Designing a helical minibinder against a putative pre-16S rRNA nuclease

The site on this putative pre-16S rRNA nuclease posed a problem of mixed chemistry. Exposed aromatic and aliphatic side chains lay among acidic and basic ones, so a binder had to cover greasy surface without stranding a charge away from water. The designs and their fates described here, structures included, came from computer prediction rather than experiment.

The target sequence was: MVWLGVDLGNARVGLALSDPELTFAHPAGNIHVAGDYFFAIDEVLNVIEDEHVDHVIVGLPLQMDGTEGKSAKKARRWAANLEKRLQAESEDSDSTEYQIPQVSLIDERLTTVSAHRQLFEAHKASNKHRPVVDQQSAVVILQTALDRTREQ

The 70-residue starting binder was: HPTDAELEAELIRRLAELAPRFAPHLRRYFEKYGPRLSGEEARDALAIHMGVFVRQLDLAVEDYERARRQ

Folding the sequences together gives this model.
Amino acid sequence: MVWLGVDLGNARVGLALSDPELTFAHPAGNIHVAGDYFFAIDEVLNVIEDEHVDHVIVGLPLQMDGTEGKSAKKARRWAANLEKRLQAESEDSDSTEYQIPQVSLIDERLTTVSAHRQLFEAHKASNKHRPVVDQQSAVVILQTALDRTREQ
Amino acid sequence: HPTDAELEAELIRRLAELAPRFAPHLRRYFEKYGPRLSGEEARDALAIHMGVFVRQLDLAVEDYERARRQ
């Protein structure tokens, strides 16, 4: 069972998945949205089912002073909607082994900036869209959550 | 607090612990996603994976830095 990282964006929703040992995050695709990432809910549900995800980590874009703006409140509504959809799917399940995946929000200000991440960003082509690079925020979100679990 | 030699040994031990788990993780990623990646996208994906691996080693370096300050 693996963890899923989600970076909510207005053009794309970035995804990351963990290894089963919960050590490494990797890029897991983008969902193209038509300006509203609520359209991504169905596809995220498909990924959760197909990949046997048991934890979903959603980035929470707090303002610099730690307060919640419109973006953070919207992310919370998205996560709540996902939770409701997961609950509804469990009620349709015939399996006694089905467990509802947990959904958690992580403060994006807690994501660690490492020397290697800074070097990677310096290597990006500044004038070219690169879909895999756009998934890096989801990888960082997920990796931060994985690292915090080991610290505990 | 540990000597430099003890910290180096800990870093080598951490590397030896992580590398056998990282290599299959990287292989599985490229087997699953690689066919849909251009060469440039594959290099981008590799860079992200290497960043994750280095992050795990950074934890050992942070422990080393902390120990040297004491």

In the starting model, the binder's first helix lay along the target loop and strand running from Thr23 to Ala28. Its second helix shared that surface and reached the target helices carrying His116, Phe120, Val132 and Asp147. The starting design served as the current lead until a variant outranked it.

Trial 1. R21Y/F22H/K32Y made predicted binding far weaker. In the binder's first helix, Arg21 had hydrogen-bonded to target Thr23, Phe22 had rested against target Phe24, and Lys32 had formed a salt bridge with target Glu51. The variant could not be placed reliably, so its own contacts were unknown. Losing the ion pair and making an aromatic contact more polar were both plausible costs, but they could not be separated.

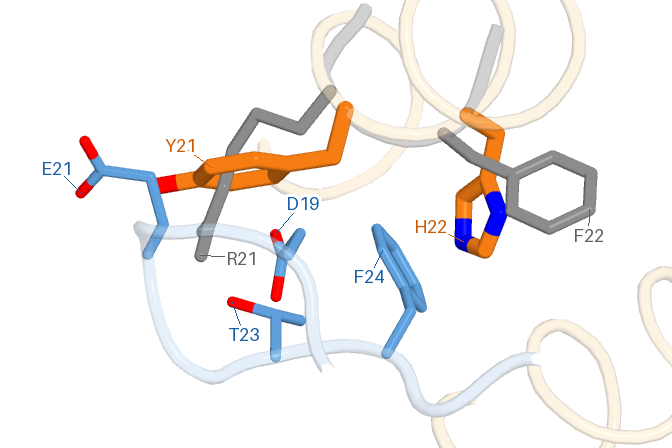
R21Y and F22H, overlaid on the earlier pose near target Asp19, Glu21, Thr23 and Phe24, with old side chains gray, new ones orange and target residues blue. Here and below, any dashes link polar atoms that lie close in one sampled model; some don't hold up in repeat predictions, and the text doesn't count them.

Trial 2. Introducing Y33V brought a decline in predicted binding. Binder Tyr33, late in the first helix, had lain against target His26 and Ala28, whereas valine made no lasting contact. The backbone hydrogen bond from binder Gly51 to target His116 also disappeared. The short, branched side chain probably could not reach the strand that the ring had covered.

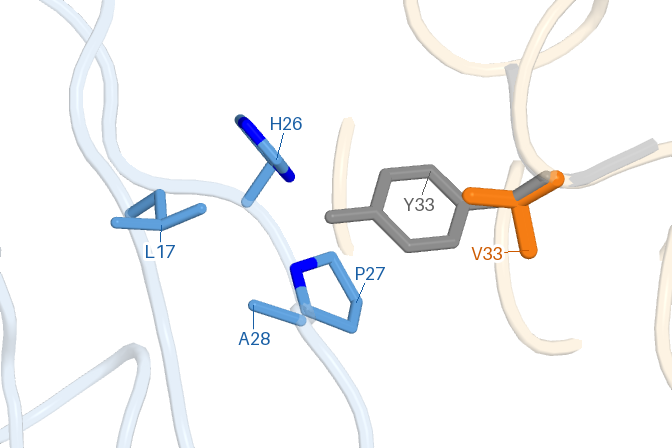
Y33V beside target Leu17, His26, Pro27 and Ala28.

Trial 3. Following V54I, the modelled complex showed essentially unchanged binding, and the current lead stayed. Neither valine nor isoleucine at this second-helix position held a consistent contact with the target, so the extra carbon apparently had little to bury.

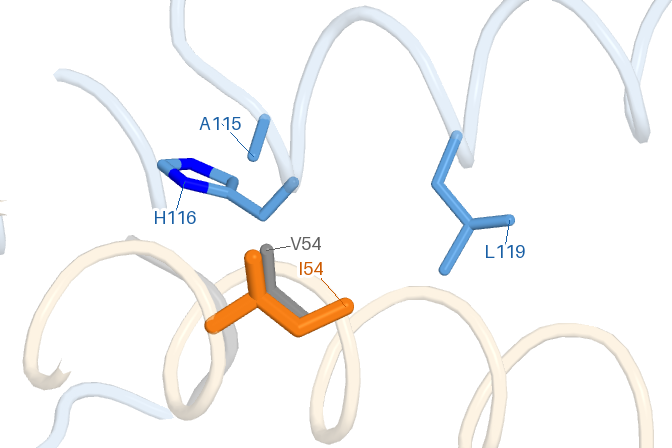
V54I near target Ala115, His116 and Leu119.

Trial 4. Against the target, F22L/A45R/V54M was predicted to perform far worse than the current lead. Binder Phe22 had met target Phe24, Ala45 in the second helix had only grazed target Val132, and Val54 had lacked a regular partner. No dependable bound arrangement emerged. A long, charged arginine may have been hard to accommodate beside the valine, and leucine gave up a ring, but neither substitution was tested alone.

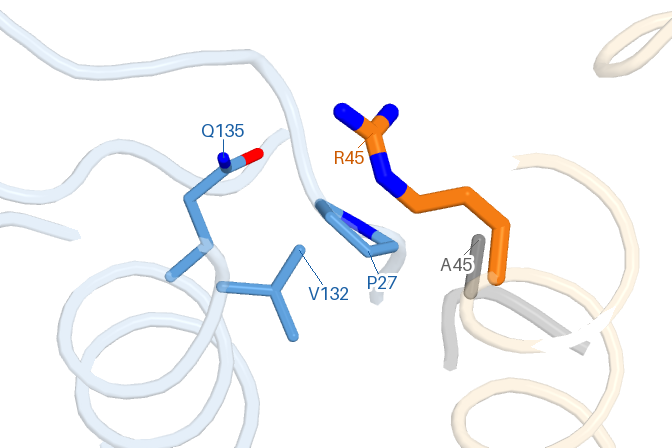
A45R near target Pro27, Val132 and Gln135.

Trial 5. With R28E/L37A/V52A in place, the binder was predicted to hold the target far more loosely. Binder Arg28, in the first helix, and Leu37, in the connecting loop, had only brushed target Pro20 and Val132 respectively, while Val52 had sat against target Phe24. The variant's position was too uncertain to read contacts from. The alanines removed hydrophobic bulk and the glutamate put a negative charge near an acidic target loop, and any of these might have contributed.

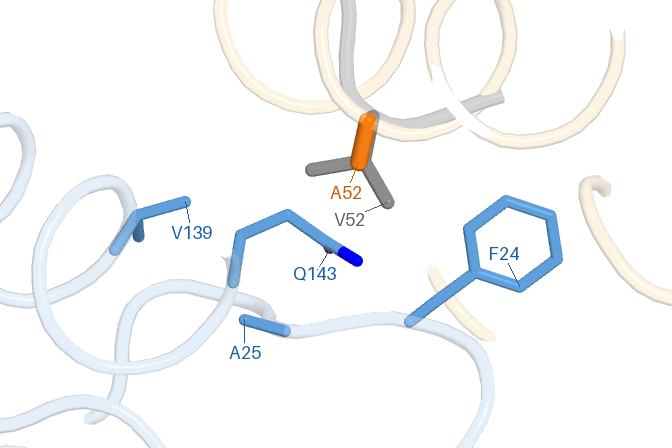
V52A among target Phe24, Ala25, Val139 and Gln143.

Trial 6. Y29H/E41W/R55E weakened predicted binding drastically. Binder Tyr29 had covered target His26 and Pro27 from the first helix. From the second, Glu41 had touched target Val132, and Arg55 had made a hydrogen bond to target Thr112 and a salt bridge with target Asp147. The variant found no trustworthy placement. A glutamate facing Asp147 would turn attraction into repulsion, although the smaller ring at 29 and the bulky tryptophan at 41 were also suspects.

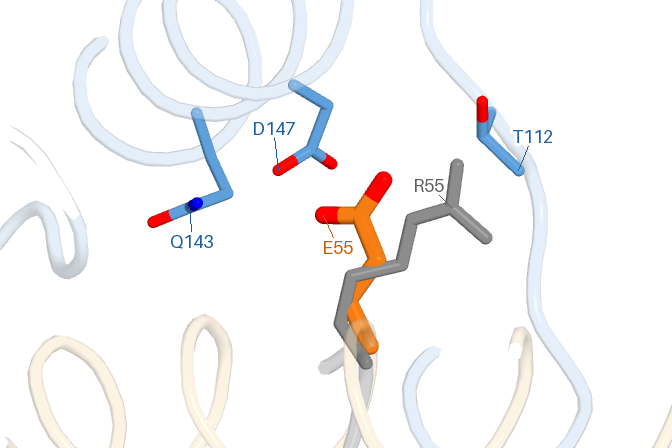
R55E, overlaid on the earlier pose near target Thr112, Gln143 and Asp147.

Trial 7. Introducing Y29L/A47E/R55L produced a steep decline in predicted binding, with no clear docking geometry. Leucine could offer neither the flat face of binder Tyr29 to target His26 nor the charge of binder Arg55 to target Asp147. Binder Ala47 had fitted against target Phe120, where a larger, charged glutamate would probably be awkward. Each substitution had a possible cost, so the blame could not be assigned.

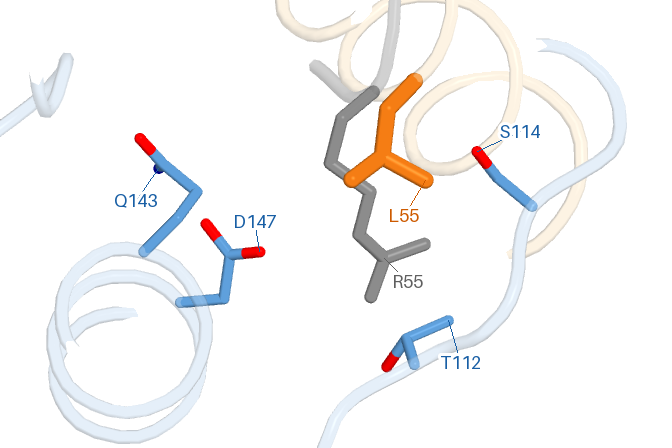
R55L, overlaid on the earlier pose near target Thr112, Ser114, Gln143 and Asp147.

Trial 8. Following R21E/H25Q/L37I, the complex showed severely impaired binding in the prediction. Binder Arg21 had engaged target Thr23, His25 in the first helix had nestled against target Phe24 and His26, and Leu37 had been marginal. The new contacts could not be established. Glutamate brought negative charge toward target Asp19 and Glu21, and glutamine removed a ring from an aromatic cluster, either of which may have hurt.

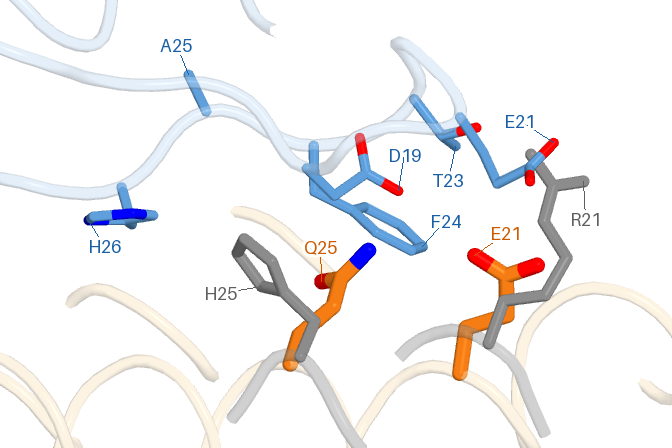
H25Q and R21E, overlaid on the earlier pose near target Asp19, Glu21, Thr23, Phe24, Ala25 and His26.

Trial 9. The M50S/V52S/R55G variant was predicted to fare far worse than the current lead, and its placement was unresolved. Binder Met50 had made no persistent target contact, but Val52 had adjoined target Phe24 and Arg55 had paired with target Asp147. Together the substitutions stripped hydrophobic surface and a charge from the second helix. Serine and especially glycine are poor helix formers, so the helix itself may also have suffered.

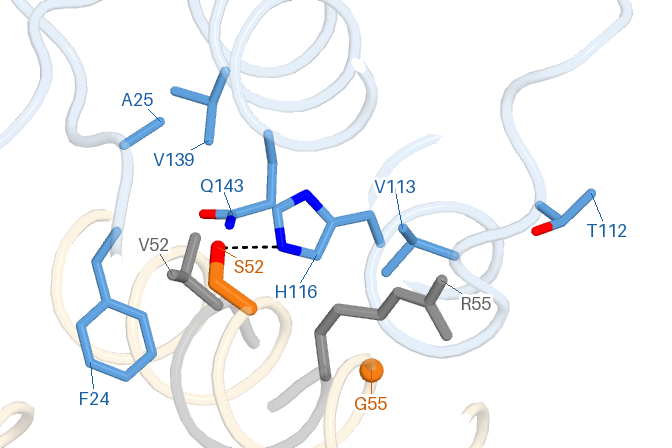
V52S and R55G with target Phe24, Ala25, Thr112, Val113, His116, Val139 and Gln143.

Trial 10. Carrying Y29R alone, the binder was expected to grip the target far more loosely. Replacing the ring that had lain over target His26 and Pro27 was enough to leave the model without a credible complex. Tyrosine presents a rigid face well suited to histidine and proline rings, which a flexible, charged arginine presumably could not match. This fitted trials 6 and 7, where Tyr29 was also replaced, without proving it the cause there.

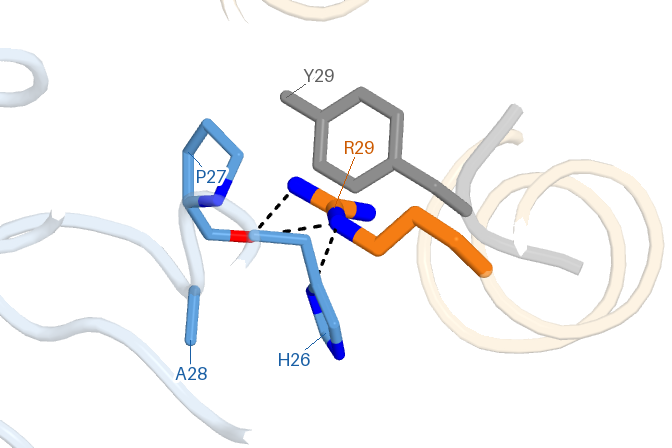
Y29R beside target His26, Pro27 and Ala28.

Trial 11. Y33Q made predicted binding weaker. Like valine before it, glutamine failed to keep the contacts of binder Tyr33 with target His26 and Ala28, and the hydrogen bond from the binder's Gly51 backbone to target His116 was again lost. Since a nonpolar and a polar replacement behaved alike, the missing property was probably the reach and breadth of the ring.

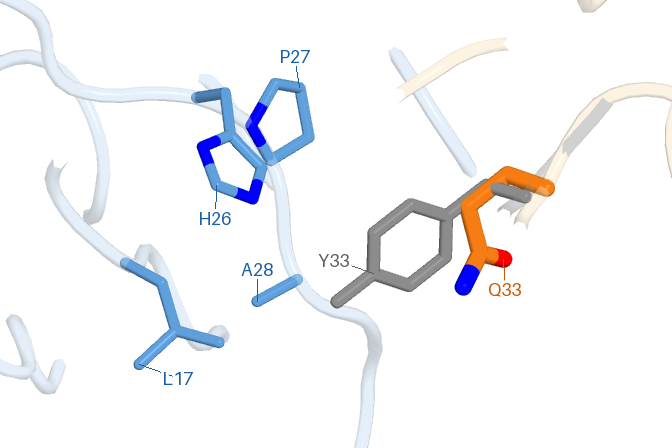
Y33Q beside target Leu17, His26, Pro27 and Ala28.

Trial 12. Introducing P24V gave an improvement in predicted binding, and the variant became the current lead. Neither proline nor valine at binder position 24 touched the target consistently, so contacts did not explain the gain. Proline lacks the amide hydrogen that a helix uses for backbone bonding, and replacing it may have steadied the first helix next to binder Phe22 and His25.

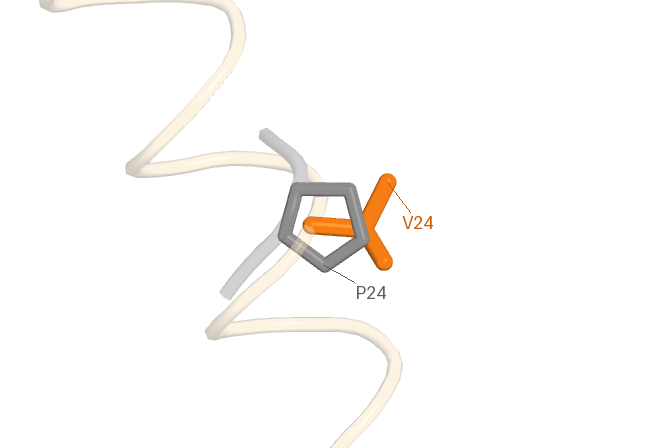
P24V, with no target residue close enough to draw.

Trial 13. Following Y29K/I48K/R55K, made on the P24V design, the complex showed greatly impaired predicted binding and no well-defined geometry. Binder Ile48, in the second helix, had been surrounded by target Pro27, Phe120, Val132, Gln136 and Val139, a largely nonpolar setting in which a lysine charge would be costly. Binder Arg55 had contacted target Thr112, His116 and Asp147, and lysine kept its charge but not its guanidinium group. Because Tyr29 was lost too, neither of those effects could be judged independently.

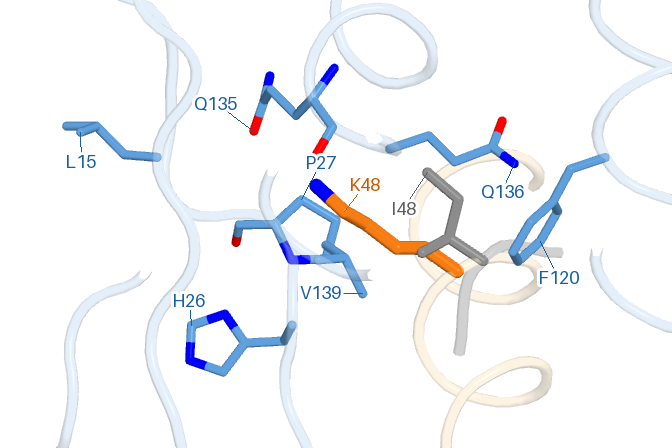
I48K, overlaid on the earlier pose among target Leu15, His26, Pro27, Phe120, Gln135, Gln136 and Val139.

Trial 14. F22W was predicted to perform on a par with the current lead and was not kept. Tryptophan met target Phe24 as phenylalanine had. Elsewhere, binder His25 gained a hydrogen bond to the backbone of target Ala25, while binder Asp63 lost a salt bridge that the current lead made with target Arg150. Position 22 appeared to have room for a larger aromatic side chain, with no net benefit.

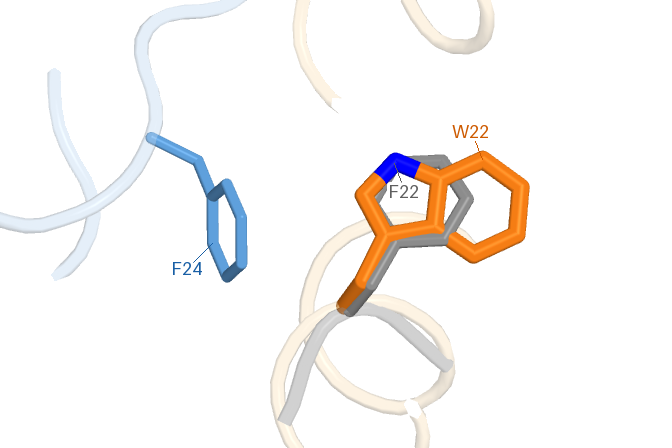
F22W beside target Phe24.

Trial 15. Once A16E/E41D/H49L was adopted, the binder was predicted to bind more tightly, and this became the current lead, with P24V retained. Binder position 16, in the first helix, stayed clear of the target. In the second helix, Asp41 touched target Pro131 as well as Val132, which Glu41 had already contacted, and Leu49 took over from histidine against target His26. Binder His25 gained the hydrogen bond to the target Ala25 backbone, and binder Ala47 regained its starting contact with target Phe120. A shorter acid and a more hydrophobic neighbor for His26 may have let the helices seat better, but the credit belonged to the set.

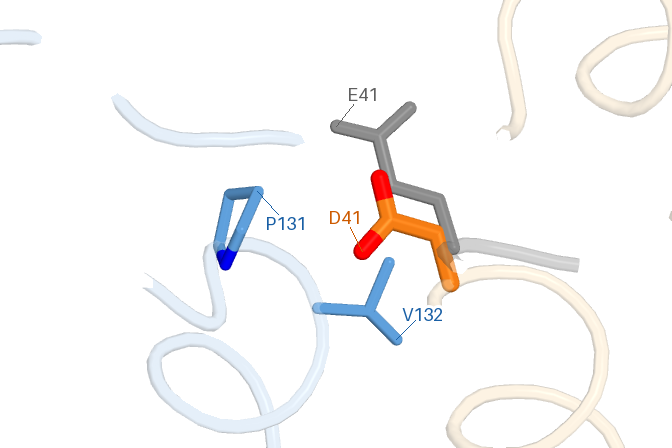
E41D beside target Pro131 and Val132.

Trial 16. P2K made no appreciable difference to predicted binding and was not carried forward. This position lay in the binder's N-terminal loop and engaged the target as neither proline nor lysine. Binder Ile48 picked up a contact with target Phe120, without evident benefit.

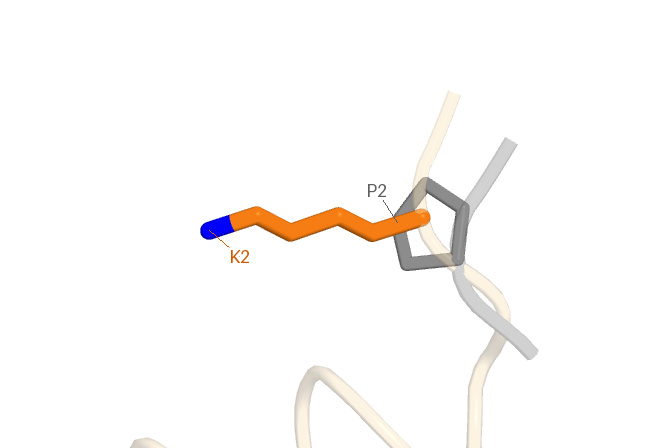
P2K, with no target residue close enough to draw.

Trial 17. Introducing K32V/V54F/D63E led to a decline in predicted binding, so the current lead stood. Valine at binder position 32 gave up the salt bridge with target Glu51. Binder Val54 had by now come to touch target His116, but phenylalanine did not keep that contact, and binder Ala47 parted from target Phe120. Binder Glu63 only skimmed target Arg150, where Asp63 had no stable contact in the current lead. The losses offered a plausible explanation, though no single substitution could be blamed.

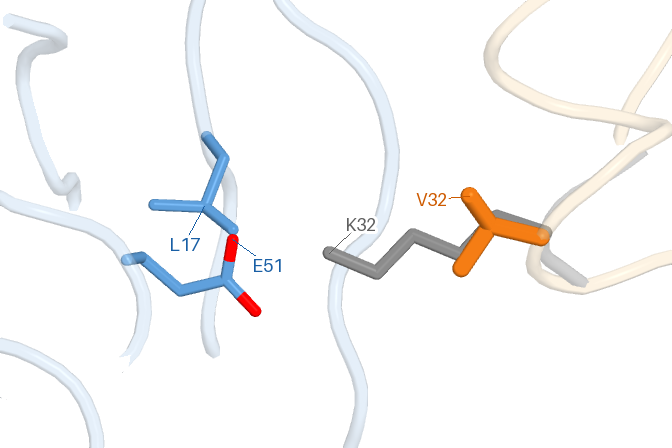
K32V near target Leu17 and Glu51.

The best design overall was that of trial 15, carrying A16E/P24V/E41D/H49L. Its predicted binding was far better than that of the start, and its interface was modelled with confidence.

Its sequence was: HPTDAELEAELIRRLEELAPRFAVHLRRYFEKYGPRLSGEDARDALAILMGVFVRQLDLAVEDYERARRQ

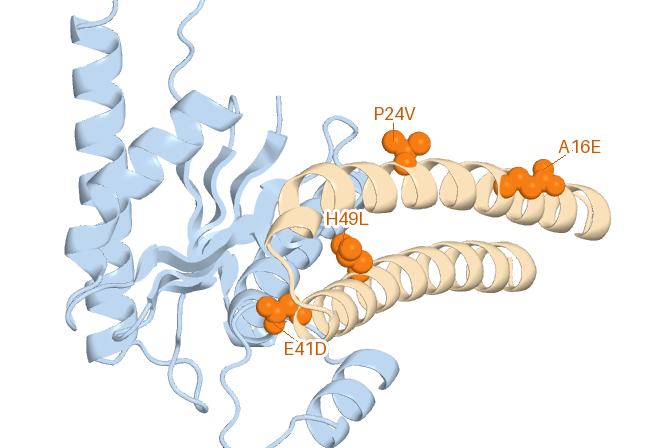
The final complex, with the target pale blue, the binder pale orange and the side chains that differ from the start as orange spheres.

The predictions favored a binder that covered the target's Phe24 to Ala28 stretch with rings and hydrophobic side chains. The clearest preferences were for tyrosine at binder positions 29 and 33, over target His26, Pro27 and Ala28. Target Phe24 was enclosed by binder Leu18, Phe22, His25, Val52 and Phe53, with tryptophan tolerated at 22. Binder Leu49 adjoined target His26, Ile48 filled the patch around target Pro27, Val132 and Val139, and the small Ala47 fitted against target Phe120.

Around this core, the favored design kept complementary charges: binder Arg28 with target Glu21, Lys32 with target Glu51, Glu40 and Asp44 with target Arg130, and Arg55 with target Asp147, which also accepted a hydrogen bond from binder Gln56. Valine was preferred to proline at binder position 24. Above all, the predictions argued against giving up either tyrosine. More tentatively, since these changes came only in combinations, they disfavored charges at binder positions 47 and 48, a smaller side chain at 52, and loss of the basic residues facing the target's acids.